# Mutations in an antibody Fv against a Staphylococcus aureus DUF1108 family protein

Target, a DUF1108 family protein from Staphylococcus aureus: MLIETIATGSSGFNVDGFDFQLRVKKRAYSVEIVVLDHEGNSIDGLLVSDENDLYTALDILKQSIYEWIENNTDEQDRLINLVMKW

Starting Fv, numbered sequentially along each chain (H: heavy, L: light; target residues have no prefix): VH: EVQLVESGAEVKKPGSSVKVSCKASGGSLGDFGITWVRQAPGQGLEWVGGFIPIDDTANYAQKFQGRVTITADESTSTAYMELTSLTSEDTAVYYCARTFGDGYWYFDPWGQGTLVTVSS VL: DIQLTQSPSSLSASVGDRVTITCQASQDINTGLNWYQQKPGKAPNLLIYDASIRLTGVPSRFRGSGSGTDFTFTISSLQPEDIATYYCQQFNSLPPTFGQGTRLEIK

Computed backbone of the complex, before any changes:
Amino acid sequence: MLIETIATGSSGFNVDGFDFQLRVKKRAYSVEIVVLDHEGNSIDGLLVSDENDLYTALDILKQSIYEWIENNTDEQDRLINLVMKW
Amino acid sequence: EVQLVESGAEVKKPGSSVKVSCKASGGSLGDFGITWVRQAPGQGLEWVGGFIPIDDTANYAQKFQGRVTITADESTSTAYMELTSLTSEDTAVYYCARTFGDGYWYFDPWGQGTLVTVSS
Amino acid sequence: DIQLTQSPSSLSASVGDRVTITCQASQDINTGLNWYQQKPGKAPNLLIYDASIRLTGVPSRFRGSGSGTDFTFTISSLQPEDIATYYCQQFNSLPPTFGQGTRLEIK
């Protein structure tokens, strides 16, 4: 028996020149928040079952994105992206 | 934040019954279910049964069917598990845990556990 | 009933090591698998929900993956406080069932 999803939202965004997707699933008693890379692979996901933890969960996912960039992108590409911000 | 507090340890003789309570605070039993999981000394986790809010009946593991009764009192936010015809094989820590009847049986949070010792 | 078999049953590892625990289901359970940590003398704690989603507040070194019958739980850099027994639990079909547990110790 599966938890029925009440609502689903998805939004693309960019961090330091790299594309990500945020997927949100509202459940009866919780919210699932998943960050995906540009190929649709899950980078990290959190279950939020207390509304007071929502901002904490978003901060944690933000850190996971920076760690993913450090571990999964070429230093040359990161430097190029920084220069393109000029 | 939901918290679950269980009743104190029990020492029972074979053939008797035990009723363990699990009081919820920070939430209402009308909003979530309670499951019971036991753990014999040095052993793994074993599901005993639970109440799912969407269902209007409790569910029990087959090995406990006929010996266990799980009830809830929403007015006191307290769930109960009664196990009858106790034997020494029923010696275990009995945990209650919050669960949801919206399609998943995941257990969070857990009570602190109630040690039930069955000896002559 | 769906049987879950964890491997290994116990292991020792050093602080900083990558630790991998597997759980194999006797039939396809999609992603319906959870991971729990139980420290000595304490109640279990849910770490990973639905194969790969961490509970908020669970450190990022804990990760889960898999679907179908083969699931993996990984600690990327073992810490001293991670001494515990780890259990998988399926909830794809009633009754919910647990793996036999994996005891993790520090060398």

All structures and outcomes here are model predictions, untested by experiment.

## Round 1: L:asparagine 92 to threonine

L:Asn92, in CDR-L3, only grazes Met1. Incorporating threonine is predicted not to alter affinity, and the running best stands. L:Thr92 makes no lasting contact, suggesting a peripheral position.

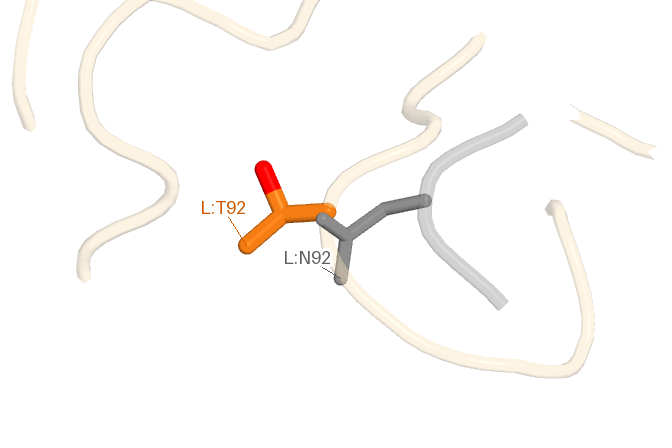
L:asparagine 92 to threonine, old side chain gray and new orange; target residues, blue in close-ups, are too distant to appear. Only one of the repeated predictions is pictured each time, with dashes for its possible hydrogen bonds; the text follows the consensus of the predictions, so the two can differ.

## Round 2: L:leucine 55 to isoleucine

L:Leu55, in CDR-L2, rests against Leu47. Isoleucine leaves predicted binding essentially as it was and is not kept. Its placement is uncertain, so contacts cannot explain the result.

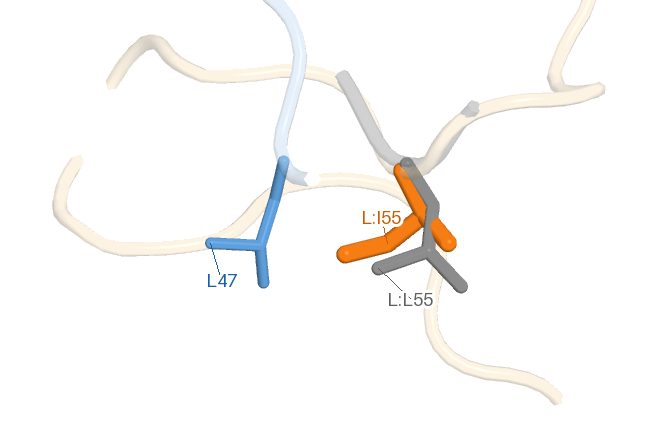
L:leucine 55 to isoleucine, beside Leu47.

## Round 3: H:tyrosine 104 to leucine, L:arginine 54 to serine, L:asparagine 92 to tyrosine

H:Tyr104, in CDR-H3, touches Ile3, and L:Asn92 grazes Met1. L:Arg54, in CDR-L2, forms a salt bridge with Asp44, contacts Leu46 and pairs backbones with Gly45 and Leu47.

Carrying these mutations, the binder is expected to attach less firmly, and they are dropped. The new residues cannot be placed reliably. Losing the salt bridge is a plausible cause, though not isolated.

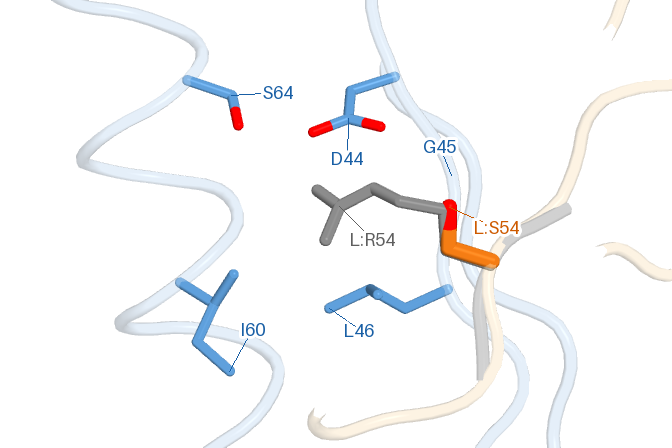
L:arginine 54 to serine, with Asp44, Gly45 and Leu46.

## Round 4: H:phenylalanine 100 to glutamate

H:Phe100, in CDR-H3, lies against Tyr29. Compared with the running best, the glutamate variant shows a large gain in predicted affinity and is carried forward.

H:Glu100 keeps the Tyr29 contact and hydrogen-bonds to Ser30. The binder shifts, bringing H:Phe32 and H:Arg98 onto Tyr29 and H:Trp105 onto Arg27, while L:Tyr49 releases Glu32 and L:Arg63 releases the Ile43 backbone. This target loop probably favors a hydrogen-bond acceptor, which phenylalanine lacks.

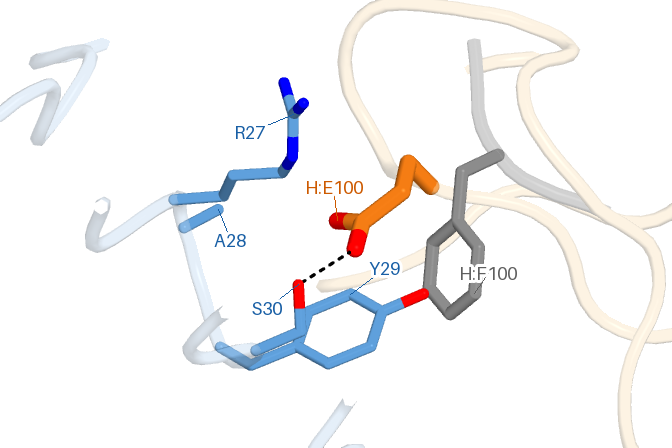
H:phenylalanine 100 to glutamate, with Arg27 through Ser30.

## Round 5: L:leucine 55 to phenylalanine

L:Leu55 contacts Leu47. Against the running best, phenylalanine gives weaker predicted binding, so leucine stays. The ring reaches Leu47 and Ser49, but H:Asp108 loses its hydrogen bond to Ser49, and L:Thr56 leaves Asp53 and Ala57. The added bulk probably displaces these neighbors.

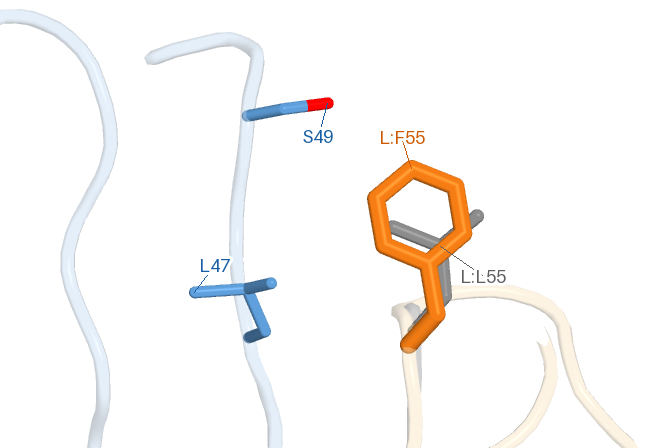
L:leucine 55 to phenylalanine, with Leu47 and Ser49.

## Round 6: H:aspartate 102 to tyrosine, L:isoleucine 53 to methionine

H:Asp102, in CDR-H3, has no stable contact; L:Ile53, in CDR-L2, covers the strand residues Glu32, Val34 and Gly45 through Leu47. Incorporating both mutations is predicted to boost affinity, and both are kept.

H:Tyr102 spreads across Leu2, Ile3, Thr5, Ile6, Arg27 and Ala28, and H:Glu100 gains hydrogen bonds to the Ala28 and Tyr29 backbone. L:Met53 gives up Leu47. The new aromatic packing may explain the gain, but neither mutation is tested alone.

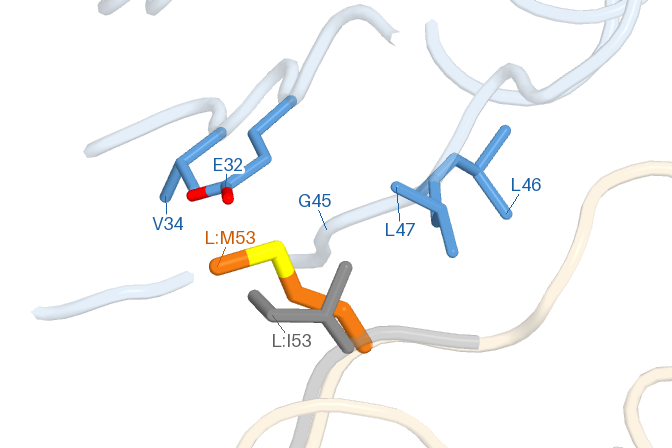
L:isoleucine 53 to methionine, with Glu32, Val34 and Gly45 through Leu47.

## Round 7: H:glutamate 100 to valine, H:tyrosine 102 to glutamine, H:tryptophan 105 to proline

All three CDR-H3 residues touch Arg27. H:Glu100 also hydrogen-bonds to Ala28 through Ser30, and H:Tyr102 covers the target's N-terminal segment. The mutations sharply reduce predicted binding and are discarded.

H:Val100 retains only Tyr29, H:Gln102 and H:Pro105 disengage, and H:Phe32 and H:Arg98 lose Tyr29. Lost hydrogen bonds and aromatic surface probably both contribute.

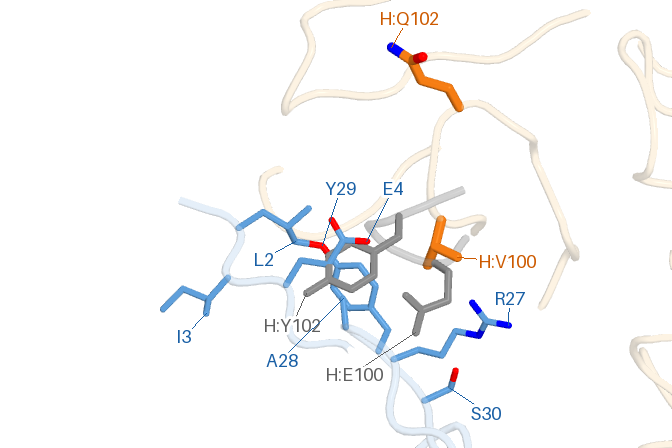
H:glutamate 100 to valine and H:tyrosine 102 to glutamine, with Leu2 through Glu4 and Arg27 through Ser30.

## Round 8: H:threonine 99 to tryptophan

H:Thr99, in CDR-H3, just brushes Tyr29. Carrying tryptophan, the binder is expected to attach far less firmly, so threonine stays. The new geometry is uncertain, but the bulky indole may not fit beside Tyr29.

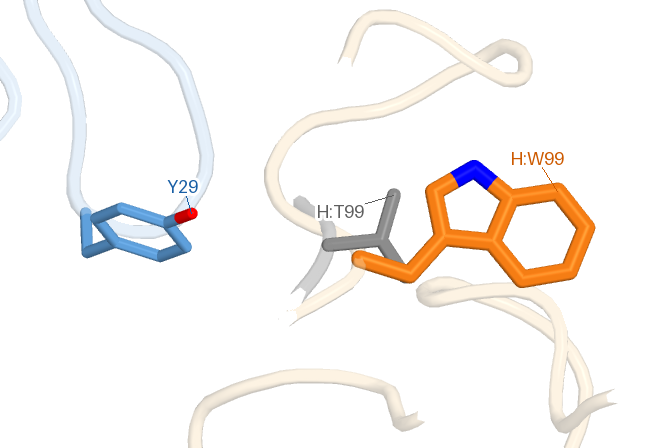
H:threonine 99 to tryptophan, overlaid on the earlier pose near Tyr29.

## Round 9: H:tyrosine 106 to lysine

H:Tyr106, in CDR-H3, hydrogen-bonds to Tyr29 and sits against it and Leu47. Compared with the running best, the lysine variant shows a large loss of predicted affinity and is dropped. No dependable structure emerges; a flexible, charged chain probably suits these largely hydrophobic neighbors poorly.

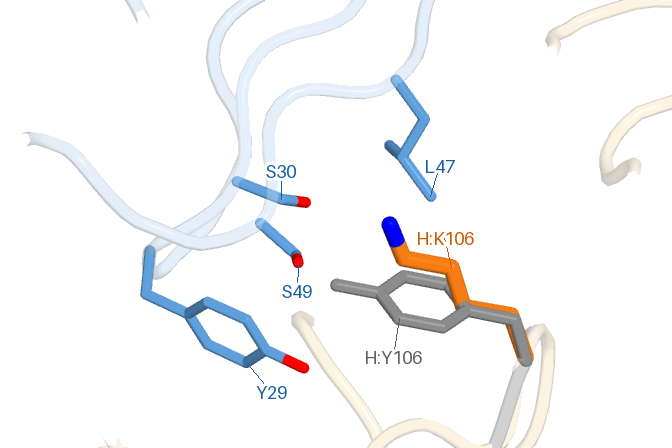
H:tyrosine 106 to lysine, overlaid on the earlier pose near Tyr29 and Leu47.

## Round 10: H:tyrosine 106 to phenylalanine

This mutation removes the hydroxyl from the same ring against Tyr29 and Leu47. Versus the running best, predicted binding is stronger, and phenylalanine is adopted.

H:Phe106 loses the hydrogen bond but keeps both packing partners and adds Ser30, while the H:Thr99 backbone bonds to Tyr29. Together with the lysine result, this suggests that the site favors a nonpolar ring.

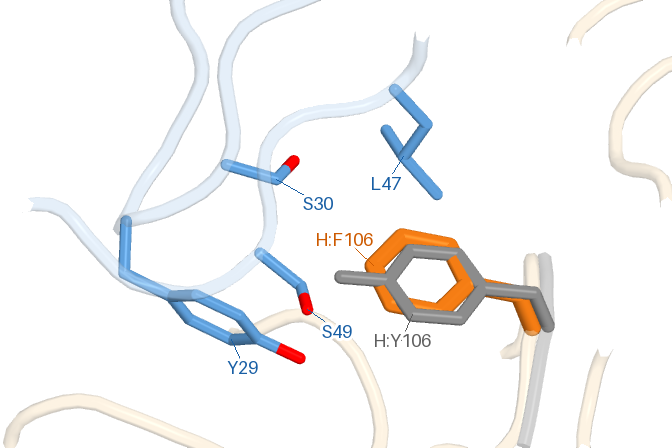
H:tyrosine 106 to phenylalanine, with Tyr29, Ser30 and Leu47.

## Round 11: H:isoleucine 54 to leucine

H:Ile54, in CDR-H2, touches Glu4. Incorporating leucine is predicted not to alter affinity, so isoleucine stays. The Glu4 contact and the H:Thr99 bond to Tyr29 disappear, suggesting that neither contributes much.

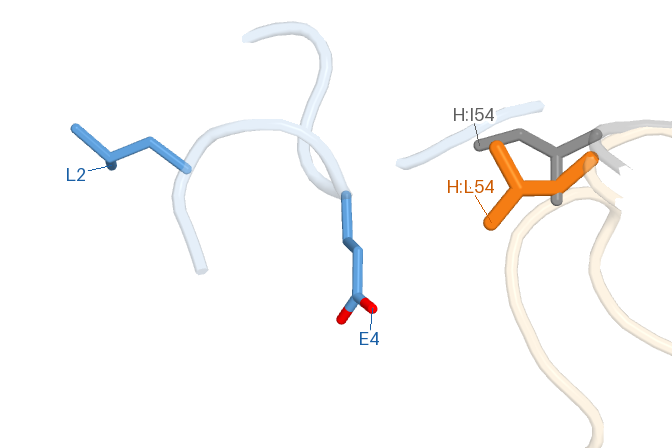
H:isoleucine 54 to leucine, with Leu2 and Glu4.

## Round 12: H:proline 53 to arginine, H:tyrosine 102 to phenylalanine, L:tyrosine 49 to glutamate

H:Pro53, in CDR-H2, touches Leu2, and H:Tyr102 supplements its packing with a hydrogen bond to the Thr5 backbone. Framework residue L:Tyr49 now bonds to Arg27 and Glu32 and contacts Leu47.

The mutations greatly reduce predicted binding and are discarded. Their contacts are unresolved. Repulsion between L:Glu49 and Glu32 is one possible cause, but either heavy-chain mutation could contribute.

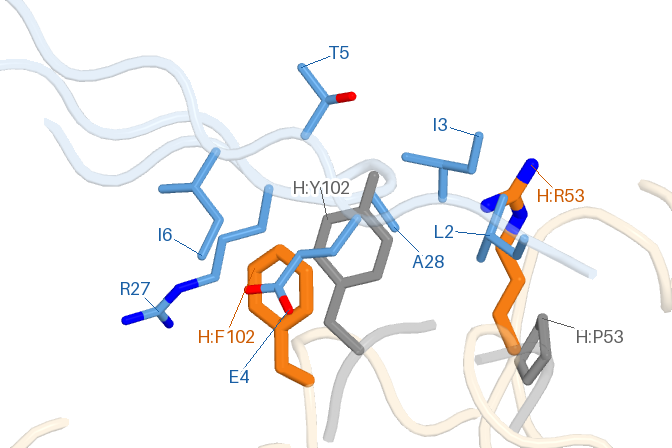
H:tyrosine 102 to phenylalanine and H:proline 53 to arginine, overlaid on the earlier pose near Leu2 through Ile6, Arg27 and Ala28.

## Round 13: L:methionine 53 to arginine, L:threonine 56 to glutamine

In CDR-L2, L:Met53 covers Glu32, Val34, Gly45 and Leu46, while L:Thr56 hydrogen-bonds to the Leu47 backbone and touches Asp53 and Ala57. Carrying both mutations, the binder is expected to attach far less firmly, and neither is kept. The structure is uncertain; the longer polar side chains may disrupt pairing with the target strand.

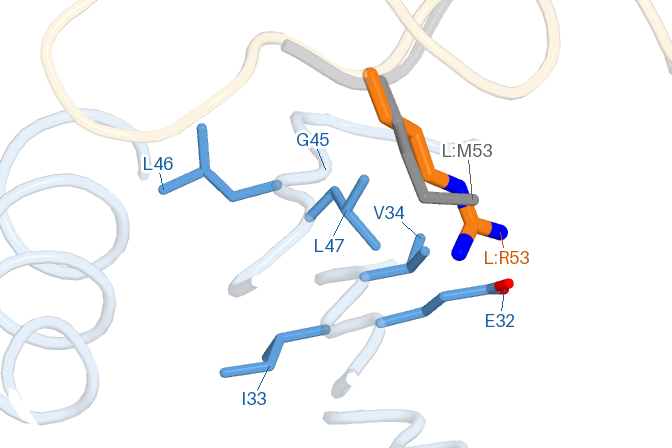
L:methionine 53 to arginine, overlaid on the earlier pose near Glu32, Val34 and Leu46.

## Round 14: H:glutamate 100 to arginine

H:Glu100 hydrogen-bonds to the backbone of Ala28 through Ser30 and to the Ser30 side chain. Compared with the running best, the arginine variant shows a large loss of predicted affinity and is dropped. Its placement is unreliable, but arginine cannot replace a carboxylate as an acceptor, and Arg27 may repel it.

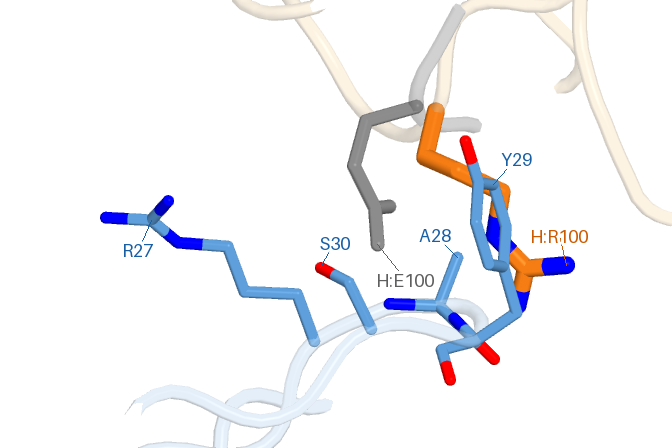
H:glutamate 100 to arginine, overlaid on the earlier pose near Arg27 through Ser30.

## Round 15: H:aspartate 108 to glutamate, L:tyrosine 49 to phenylalanine, L:methionine 53 to isoleucine

H:Asp108, in CDR-H3, hydrogen-bonds to Ser49, L:Tyr49 bonds to Arg27 and Glu32, and L:Met53 lies across the target strands. Against the running best, the combination gives stronger predicted binding and is adopted.

H:Glu108 keeps the Ser49 bond, L:Phe49 rests on Arg27 and Leu47 without hydrogen bonds, and the restored L:Ile53 trades Val34 for Leu47. Better nonpolar packing around Leu47 may be responsible, though no mutation is isolated.

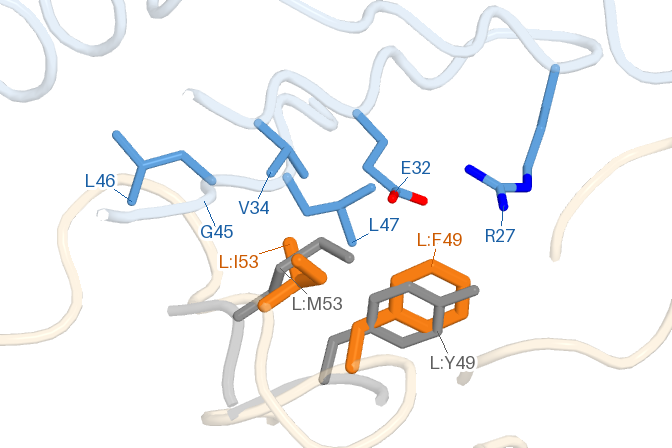
L:methionine 53 to isoleucine and L:tyrosine 49 to phenylalanine, with Arg27, Glu32, Val34 and Leu47.

## The resulting design and what the predictions favor

The best design carries H:Glu100, H:Tyr102, H:Phe106, H:Glu108 and L:Phe49, and is predicted to bind far more strongly than the start.

Its sequence: VH: EVQLVESGAEVKKPGSSVKVSCKASGGSLGDFGITWVRQAPGQGLEWVGGFIPIDDTANYAQKFQGRVTITADESTSTAYMELTSLTSEDTAVYYCARTEGYGYWFFEPWGQGTLVTVSS VL: DIQLTQSPSSLSASVGDRVTITCQASQDINTGLNWYQQKPGKAPNLLIFDASIRLTGVPSRFRGSGSGTDFTFTISSLQPEDIATYYCQQFNSLPPTFGQGTRLEIK

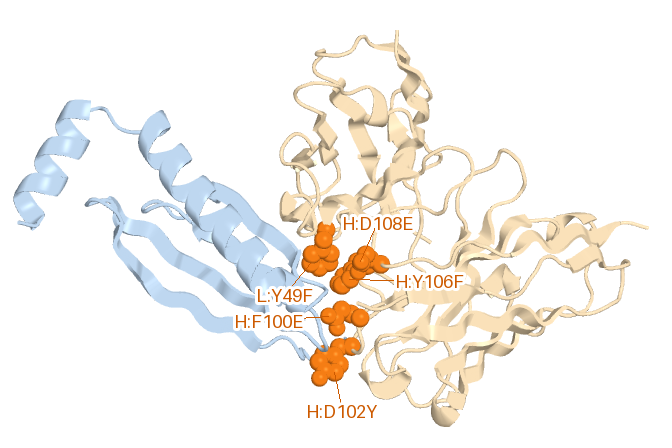
The whole complex, target pale blue and binder pale orange, with side chains that differ from the start as orange spheres.

At the target loop from Arg27 to Ser30, the predictions favor a carboxylate at H:100 to accept hydrogen bonds and a nonpolar ring at H:106. Aromatics at H:102 and H:105, phenylalanine at L:49 and an acid at H:108 also appear suitable, although that evidence comes from combined mutations.

Along the strand from Asp44 to Leu47, they favor retaining the backbone pairing of L:Arg54 and L:Thr56, the salt bridges from L:Arg54 and L:Arg63 to Asp44, and medium-sized hydrophobic residues at L:53 and L:55.

They disfavor positive charge at H:100 or H:106, bulky rings at H:99 or L:55, and combinations that strip CDR-H3 of its contacts or replace the strand-pairing residues of CDR-L2.